The target is an SGNH/GDSL hydrolase family protein from Betaproteobacteria. Its site combines a helix bearing charged and hydrophobic side chains with nearby loops, including a proline-rich C-terminal tail.

Target sequence: MDCLILGDEIADGIKQFRPECVTKTQANAPTDRWIRENGVKFSAKTVVISLGTYDLPSQTLENEALTALRKLRAGIDAEQVFWLLPAKAKPADAMRELARLYKDHLMVIEEKQRNQIHPSERGVELLAVQSKLTGKVDWTKPSWPKQAPPLLGK

The starting design is a 91-residue, three-helix minibinder: MITLEDLRKSVKEFVEVLFQAYSAQEILQIGFAALEEFRQGLQEWFDEAVESGQFSEEEAEEYARQIEEFDEEMFRTFIELLEERIEREQQ

Folding the sequences together gives this model.
Amino acid sequence: MDCLILGDEIADGIKQFRPECVTKTQANAPTDRWIRENGVKFSAKTVVISLGTYDLPSQTLENEALTALRKLRAGIDAEQVFWLLPAKAKPADAMRELARLYKDHLMVIEEKQRNQIHPSERGVELLAVQSKLTGKVDWTKPSWPKQAPPLLGK
Amino acid sequence: MITLEDLRKSVKEFVEVLFQAYSAQEILQIGFAALEEFRQGLQEWFDEAVESGQFSEEEAEEYARQIEEFDEEMFRTFIELLEERIEREQQ
Repeated sequence: MDCLILGDEIADGIKQFRPECVTKTQANAPTDRWIRENGVKFSAKTVVISLGTYDLPSQTLENEALTALRKLRAGIDAEQVFWLLPAKAKPADAMRELARLYKDHLMVIEEKQRNQIHPSERGVELLAVQSKLTGKVDWTKPSWPKQAPPLLGK
Repeated sequence: MITLEDLRKSVKEFVEVLFQAYSAQEILQIGFAALEEFRQGLQEWFDEAVESGQFSEEEAEEYARQIEEFDEEMFRTFIELLEERIEREQQ
């Protein structure tokens, strides 16, 4: 399997630009419900995970989010994994910790629709392109450029 | 006065410099943010020109339309070059 999209519906639009991706997603799914109903064992070359946005306040305790997401990540066999960060801090922090541990990629929605939840068409396209990066991330090495080129007229 | 054609050429050169100097991951980190900053500057310039009475209503409508078309072209150019670079890096 070349590409698997897991979790809630927020990353589903990637299929428009990567039709080889298979979604195993549930609209508005909280993390605990999605994992309970779908399990934690998955295998693909590329895995994209979108969870956390619909977690209830009682489910957003940092250790609870980390425990659930760690079980999911430990069951994933992939060449590269991409976490789509939710706006809620606790699940996002858990994803950052797991990405550092497993050398996974982090993605953010660069442009959202008016509802401030779902990516715009441009936002989805950028996520799809980003999800084509391969391999692991070395979080111990700086990956930032020396300096951005100056813009014209600035 | 900077024309939209000048801006179009300038953005293409900026994108080409990014792709020569940086990896695809680095371009993703700074390129979209830089492009958004450029879009905001163009919009601010246009808003100030309209408020100062530099344009007739007809000119303002035409430039607003051209700015939107340029904004879409700029995004499309960035995405296409980025995707080509990612594919090249994986070969």

Binder helix 3 lies along the target helix from R122 to K132, helix 1 meets the tail, and helix 2 reaches both. All structures and binding outcomes here are computed predictions, not measurements. Each design edits the template, meaning the best binder so far. Residues belong to the binder unless marked as the target's.

Design 1 combines E37Q and R76F. E37 in helix 2 has no stable partner, while R76 in helix 3 forms a salt bridge with target E125. The pair is predicted to render the binder far less potent at binding the target. No reliable pose emerges, so new contacts cannot be read. Losing the charge pairing is a plausible cause, though the edits are not separated. The template is unchanged.

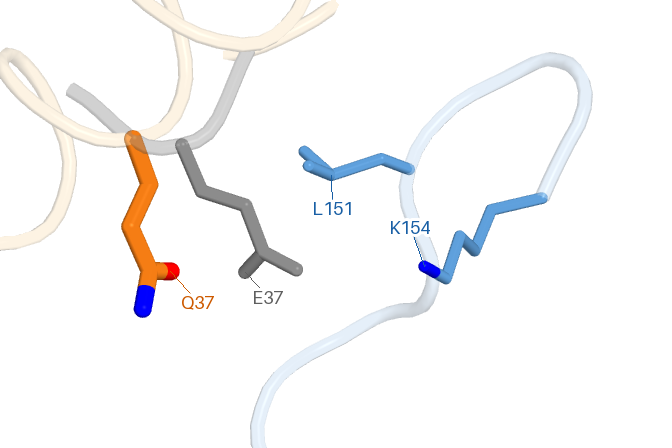
E37Q laid onto the template's pose, with the old side chain gray, the new one orange, and target L151 and K154 blue. The close-ups each come from a single predicted structure, whose polar contacts are dashed; only those that persist from model to model count as bonds in the text.

Design 2 makes S10L in helix 1, where serine rests against target L152. With the template as the baseline, predicted affinity stays about level. The leucine only grazes target L151, so its added hydrophobic surface probably finds little to bury against. The edit is not kept.

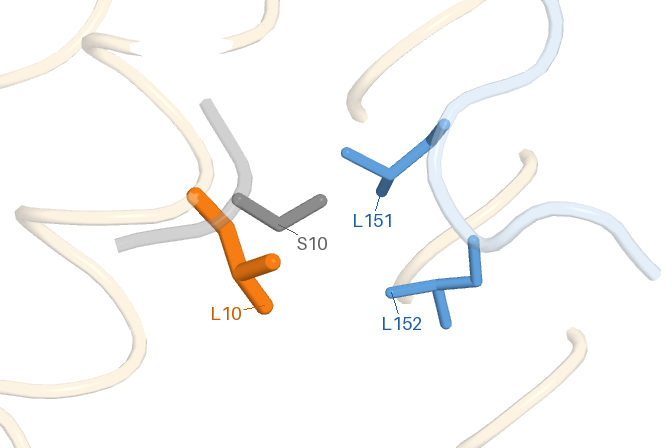
S10L beside target L151 and L152.

Design 3 pairs Y22L with F46L. Y22, in the loop before helix 2, leans on target P145, and F46 in helix 2 has no regular contact with the target. This form of the binder is predicted to grip the target more tightly, and it becomes the template. Neither leucine touches the target consistently, so the contacts do not explain the gain.

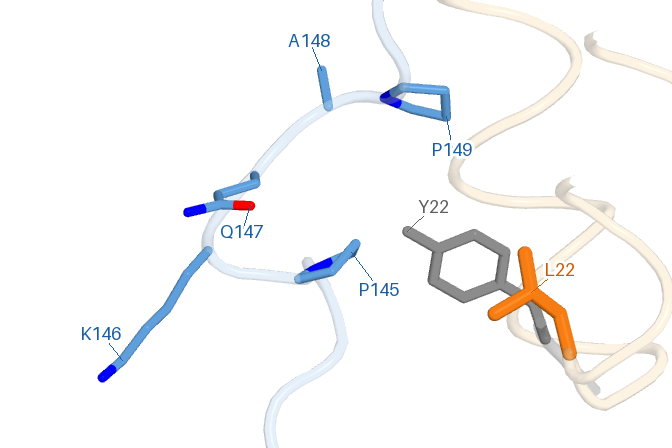
Y22L alongside the target stretch from P145 to P149.

Design 4 introduces D71N and Q90L. D71 in helix 3 forms a salt bridge with target R122. Q90, just past that helix, hydrogen-bonds to the backbone of target K132 and touches target T134. The edits are expected to render the binder far less potent and are dropped. The variant cannot be placed on the target with confidence. Asparagine lacks the charge and leucine the hydrogen-bonding side chain, so either end of helix 3 may have lost an anchor.

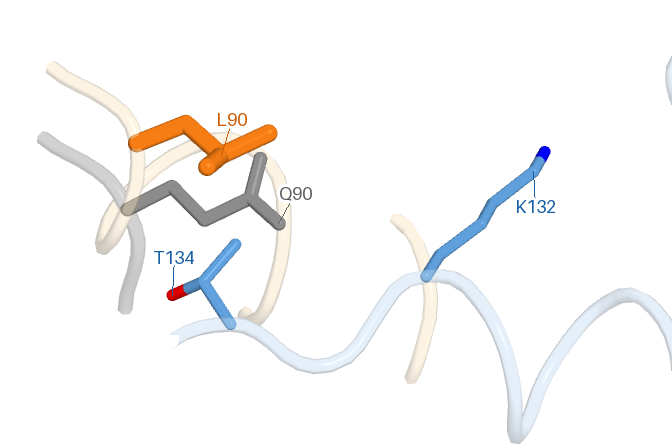
Q90L with target K132 and T134.

Design 5 tries A34Y and R76K. A34 in helix 2 just reaches target L151, and R76 pairs with target E125. Relative to the template, the edits lower predicted affinity and are not kept. Y34 only brushes target P149 and P150, and K76 has no lasting partner, although F78 gains contact with target L126. Lysine keeps the charge without keeping the salt bridge, which suggests that arginine's reach and geometry matter. The tyrosine may also contribute to the loss.

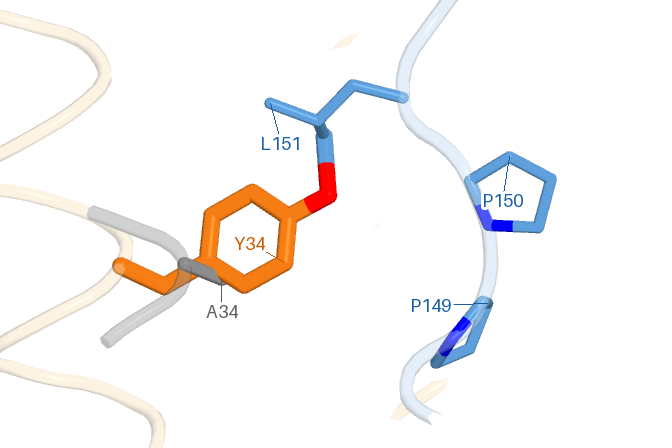
A34Y near target P149, P150 and L151.

Design 6 carries I2R and E83T. I2, near the N-terminus, has no settled contact, while E83 in helix 3 touches target V129 and forms a salt bridge with target K132. This form is predicted to grip the target about as tightly, and the template stands. R2 skims target G153, T83 lightly touches target V129, and I30 picks up target W144. The lost salt bridge seems either dispensable or offset by the other changes.

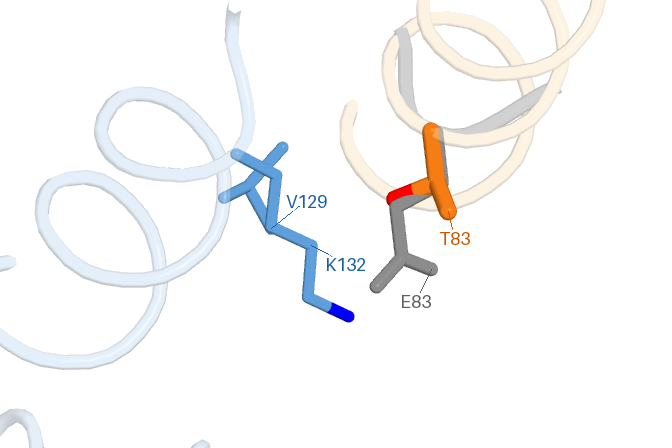
E83T next to target V129 and K132.

Design 7 makes R8K and K12Y in helix 1, where neither original residue engages the target steadily. Together they render the binder more potent in the prediction, and both enter the template. The new side chains also lack stable target contacts, but L7 now meets target L151, and L22 and I30 settle against target W144. The benefit may be indirect, through a better seating of the binder against the tail.

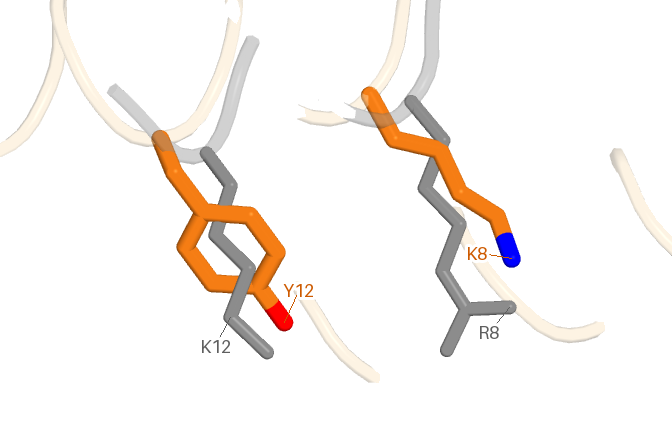
R8K and K12Y, with no target residue close enough to be drawn.

Design 8 is L28V, at a helix 2 position lying against target Q130 and L133. With the template as the baseline, the edit raises computed affinity and is carried forward. Valine keeps both partners, while I2 loses contact with target L152 and F75 with target L126. The shorter, β-branched side chain may fit this spot with less crowding, though the contacts alone do not show why.

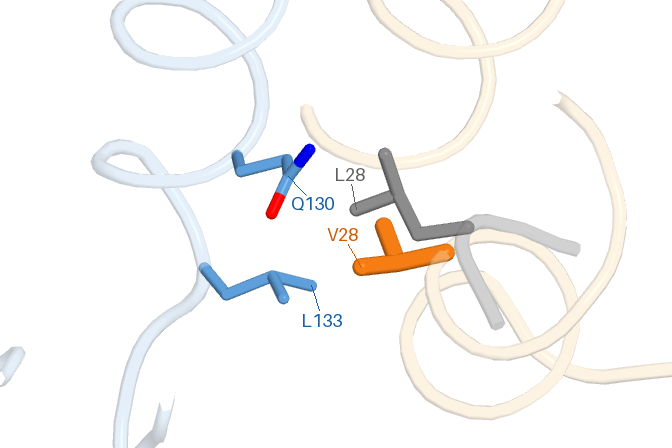
L28V against target Q130 and L133.

Design 9 combines Q29K and E83K. Q29 in helix 2 lightly touches target S143, W144 and K146, and E83 contacts target V129 while pairing with target K132. The double-lysine form has about the same modelled grip and is not adopted. K29 grazes target W139. K83 stays on target V129 and forms a salt bridge with target E125, which E80, a like charge, also approaches. Q25 gains target H105 and L133, while E26 loses target W144. Having both an acid and a base within reach may let position 83 take either charge.

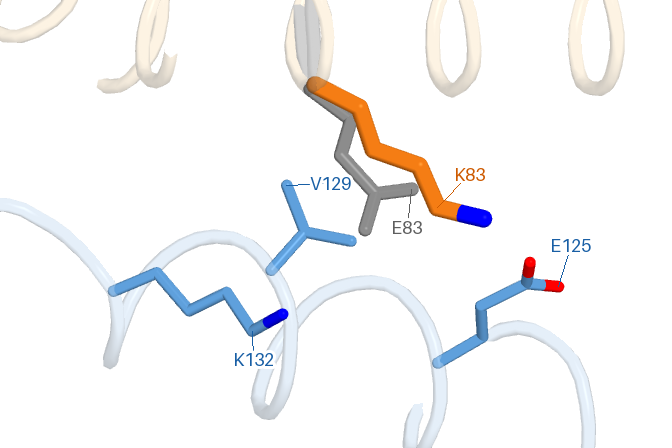
E83K among target E125, V129 and K132.

Design 10 introduces F32Q and R88E. F32 in helix 2 lies against target E110 and L126, and R88 in helix 3 has no persistent target contact. The edits are predicted to render the binder less potent, so the template stays. Q32 keeps the same neighbours, while E26 loses target W144. A polar amide probably covers target L126 less well than an aromatic ring, although the charge reversal at 88 could also matter.

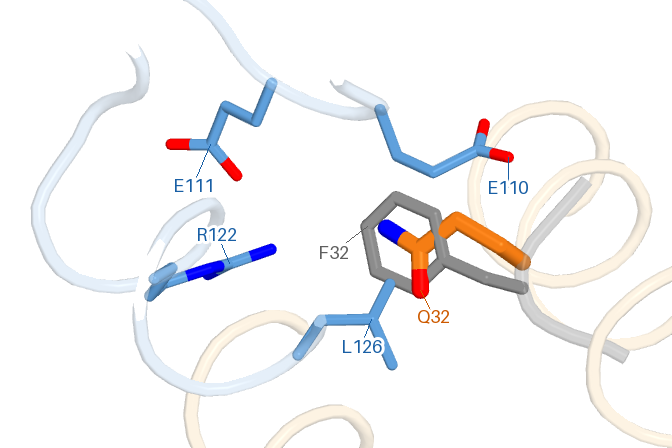
F32Q with target E110, E111, R122 and L126.

Design 11 pairs L22N with F38Y. L22 rests on target W144, and F38 in helix 2 sits against target A148, P149 and L151. Predicted affinity remains near the template's baseline, and neither edit is kept. N22 makes only glancing contact with target W144. Y38 retains target A148 and L151 and hydrogen-bonds to the backbone of target P149, while E37 loses target A148. The new bond may balance the lost packing, or both edits may matter little.

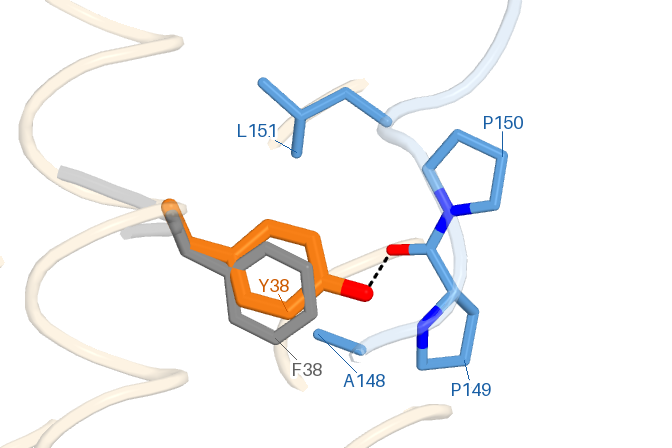
F38Y beside target A148, P149, P150 and L151.

Design 12 makes F14L and F75I. F14 in helix 1 contacts target P149, and F75 in helix 3 lies against target R122. This form is predicted to grip the target far less tightly and is set aside. L14 touches target L151 instead, and F38 loses target P149. I75 still meets target R122, but the salt bridge from D71 to that arginine disappears. Flat rings pack well against both proline and arginine, so removing either ring could be responsible.

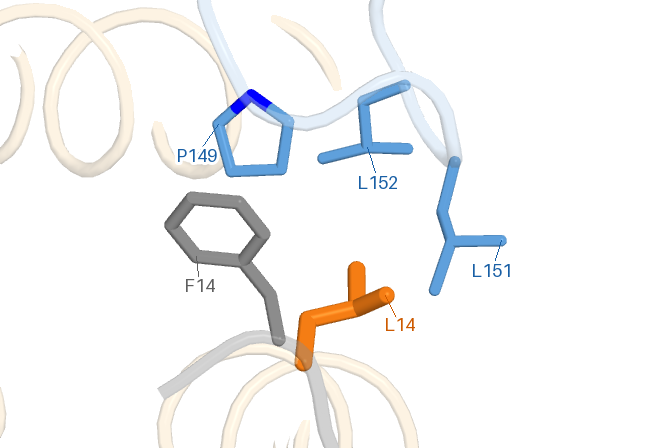
F14L near target P149, L151 and L152.

Design 13 makes F75L alone, replacing the ring next to target R122. The edit is expected to render the binder far less potent and is not kept. Leucine reaches target R122 and L126. Elsewhere, F32 gains target Q130, I2 moves from target G153 to L152, and E26 loses target W144. Hydrophobic contact alone seems insufficient at 75. The likely requirement is an aromatic face against the arginine, which also fits the isoleucine result.

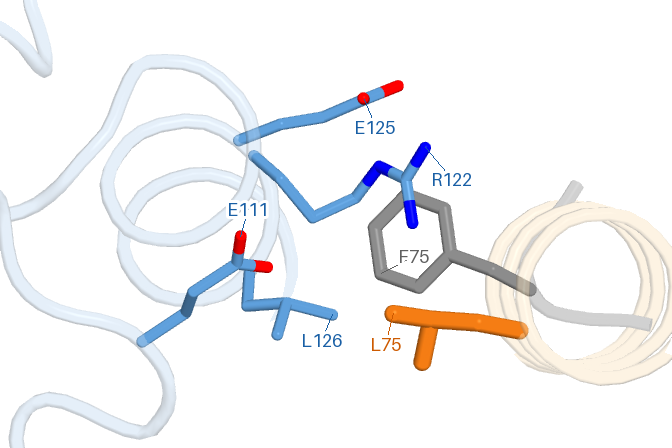
F75L with target E111, R122, E125 and L126.

Design 14 applies L22Y and V28L, restoring two starting residues. In the template, L22 touches target W144, and V28 touches target Q130 and L133. Against that baseline, the edits lower modelled affinity and are discarded. Y22 returns to target P145, and L28 adds target L126 to the position's partners. The result agrees with the preference for valine in design 8, but leaves the share of position 22 unresolved.

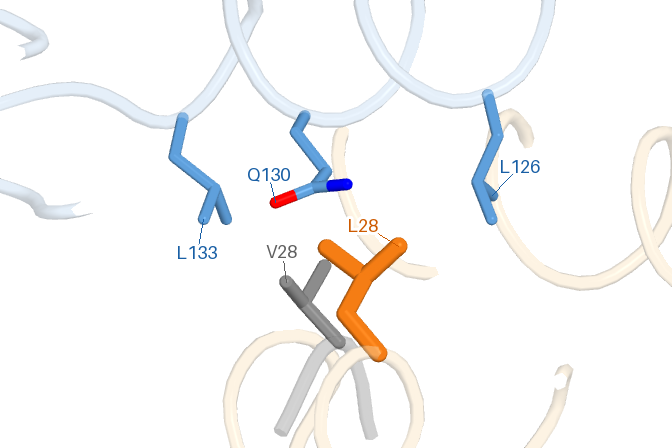
V28L against target L126, Q130 and L133.

Design 15 combines F38L and I79Y. F38 contacts target A148, P149 and L151, while I79 in helix 3 nestles among target E125, L126 and V129. This form is predicted to grip the target far less tightly, and the template is retained. The binder shifts on the target, leaving L38 against target L151 and L152 and Y79 against target E125 and V129. Tyrosine may be too bulky for the helix contact, or leucine may cover the tail poorly.

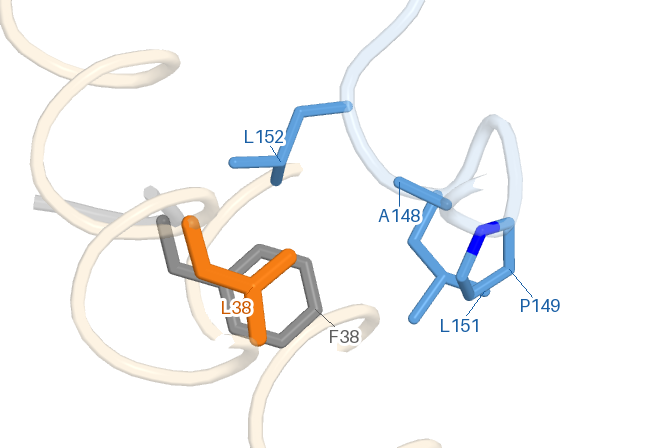
F38L beside target A148, P149, L151 and L152.

The best binder overall is design 8, which carries R8K, K12Y, Y22L, L28V and F46L and is predicted to bind far better than the start.

Final sequence: MITLEDLKKSVYEFVEVLFQALSAQEIVQIGFAALEEFRQGLQEWLDEAVESGQFSEEEAEEYARQIEEFDEEMFRTFIELLEERIEREQQ

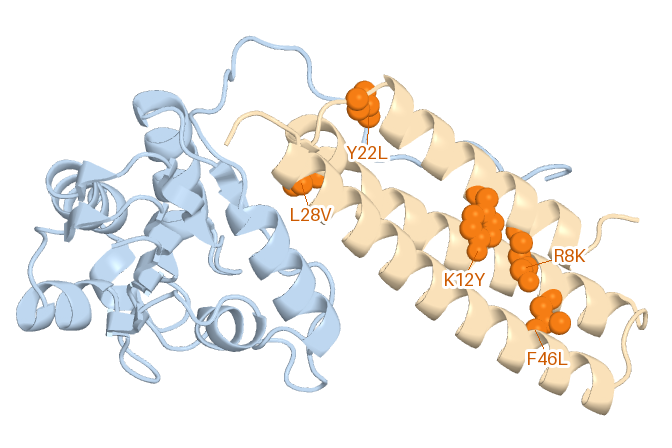
The whole final complex, with the target pale blue, the binder pale orange, and side chains that differ from the start as orange spheres.

The predictions favor a binder that holds both the target helix and the tail. At the helix, single edits support phenylalanine at 75 against target R122 and a compact valine at 28 against target Q130 and L133. Paired edits suggest, less firmly, keeping an aromatic F32 and an aliphatic I79 around target L126, an acid at 71 for target R122, arginine at 76 for target E125, and a hydrogen-bonding side chain at 90.

Along the tail, the favored arrangement has aromatic residues at 14 and 38 around target P149, again on evidence from paired edits. Aliphatic side chains complete the surface, with L22 and I30 on target W144 and L7 and L42 on target L151. Positions 10 and 83 appear tolerant, and edits outside the direct contacts, as at 8 and 12, can improve predicted binding. The changes to avoid, on these predictions, are trading interface rings for aliphatic or amide side chains, enlarging 28 or possibly 79, and breaking the salt bridges to target R122 and E125.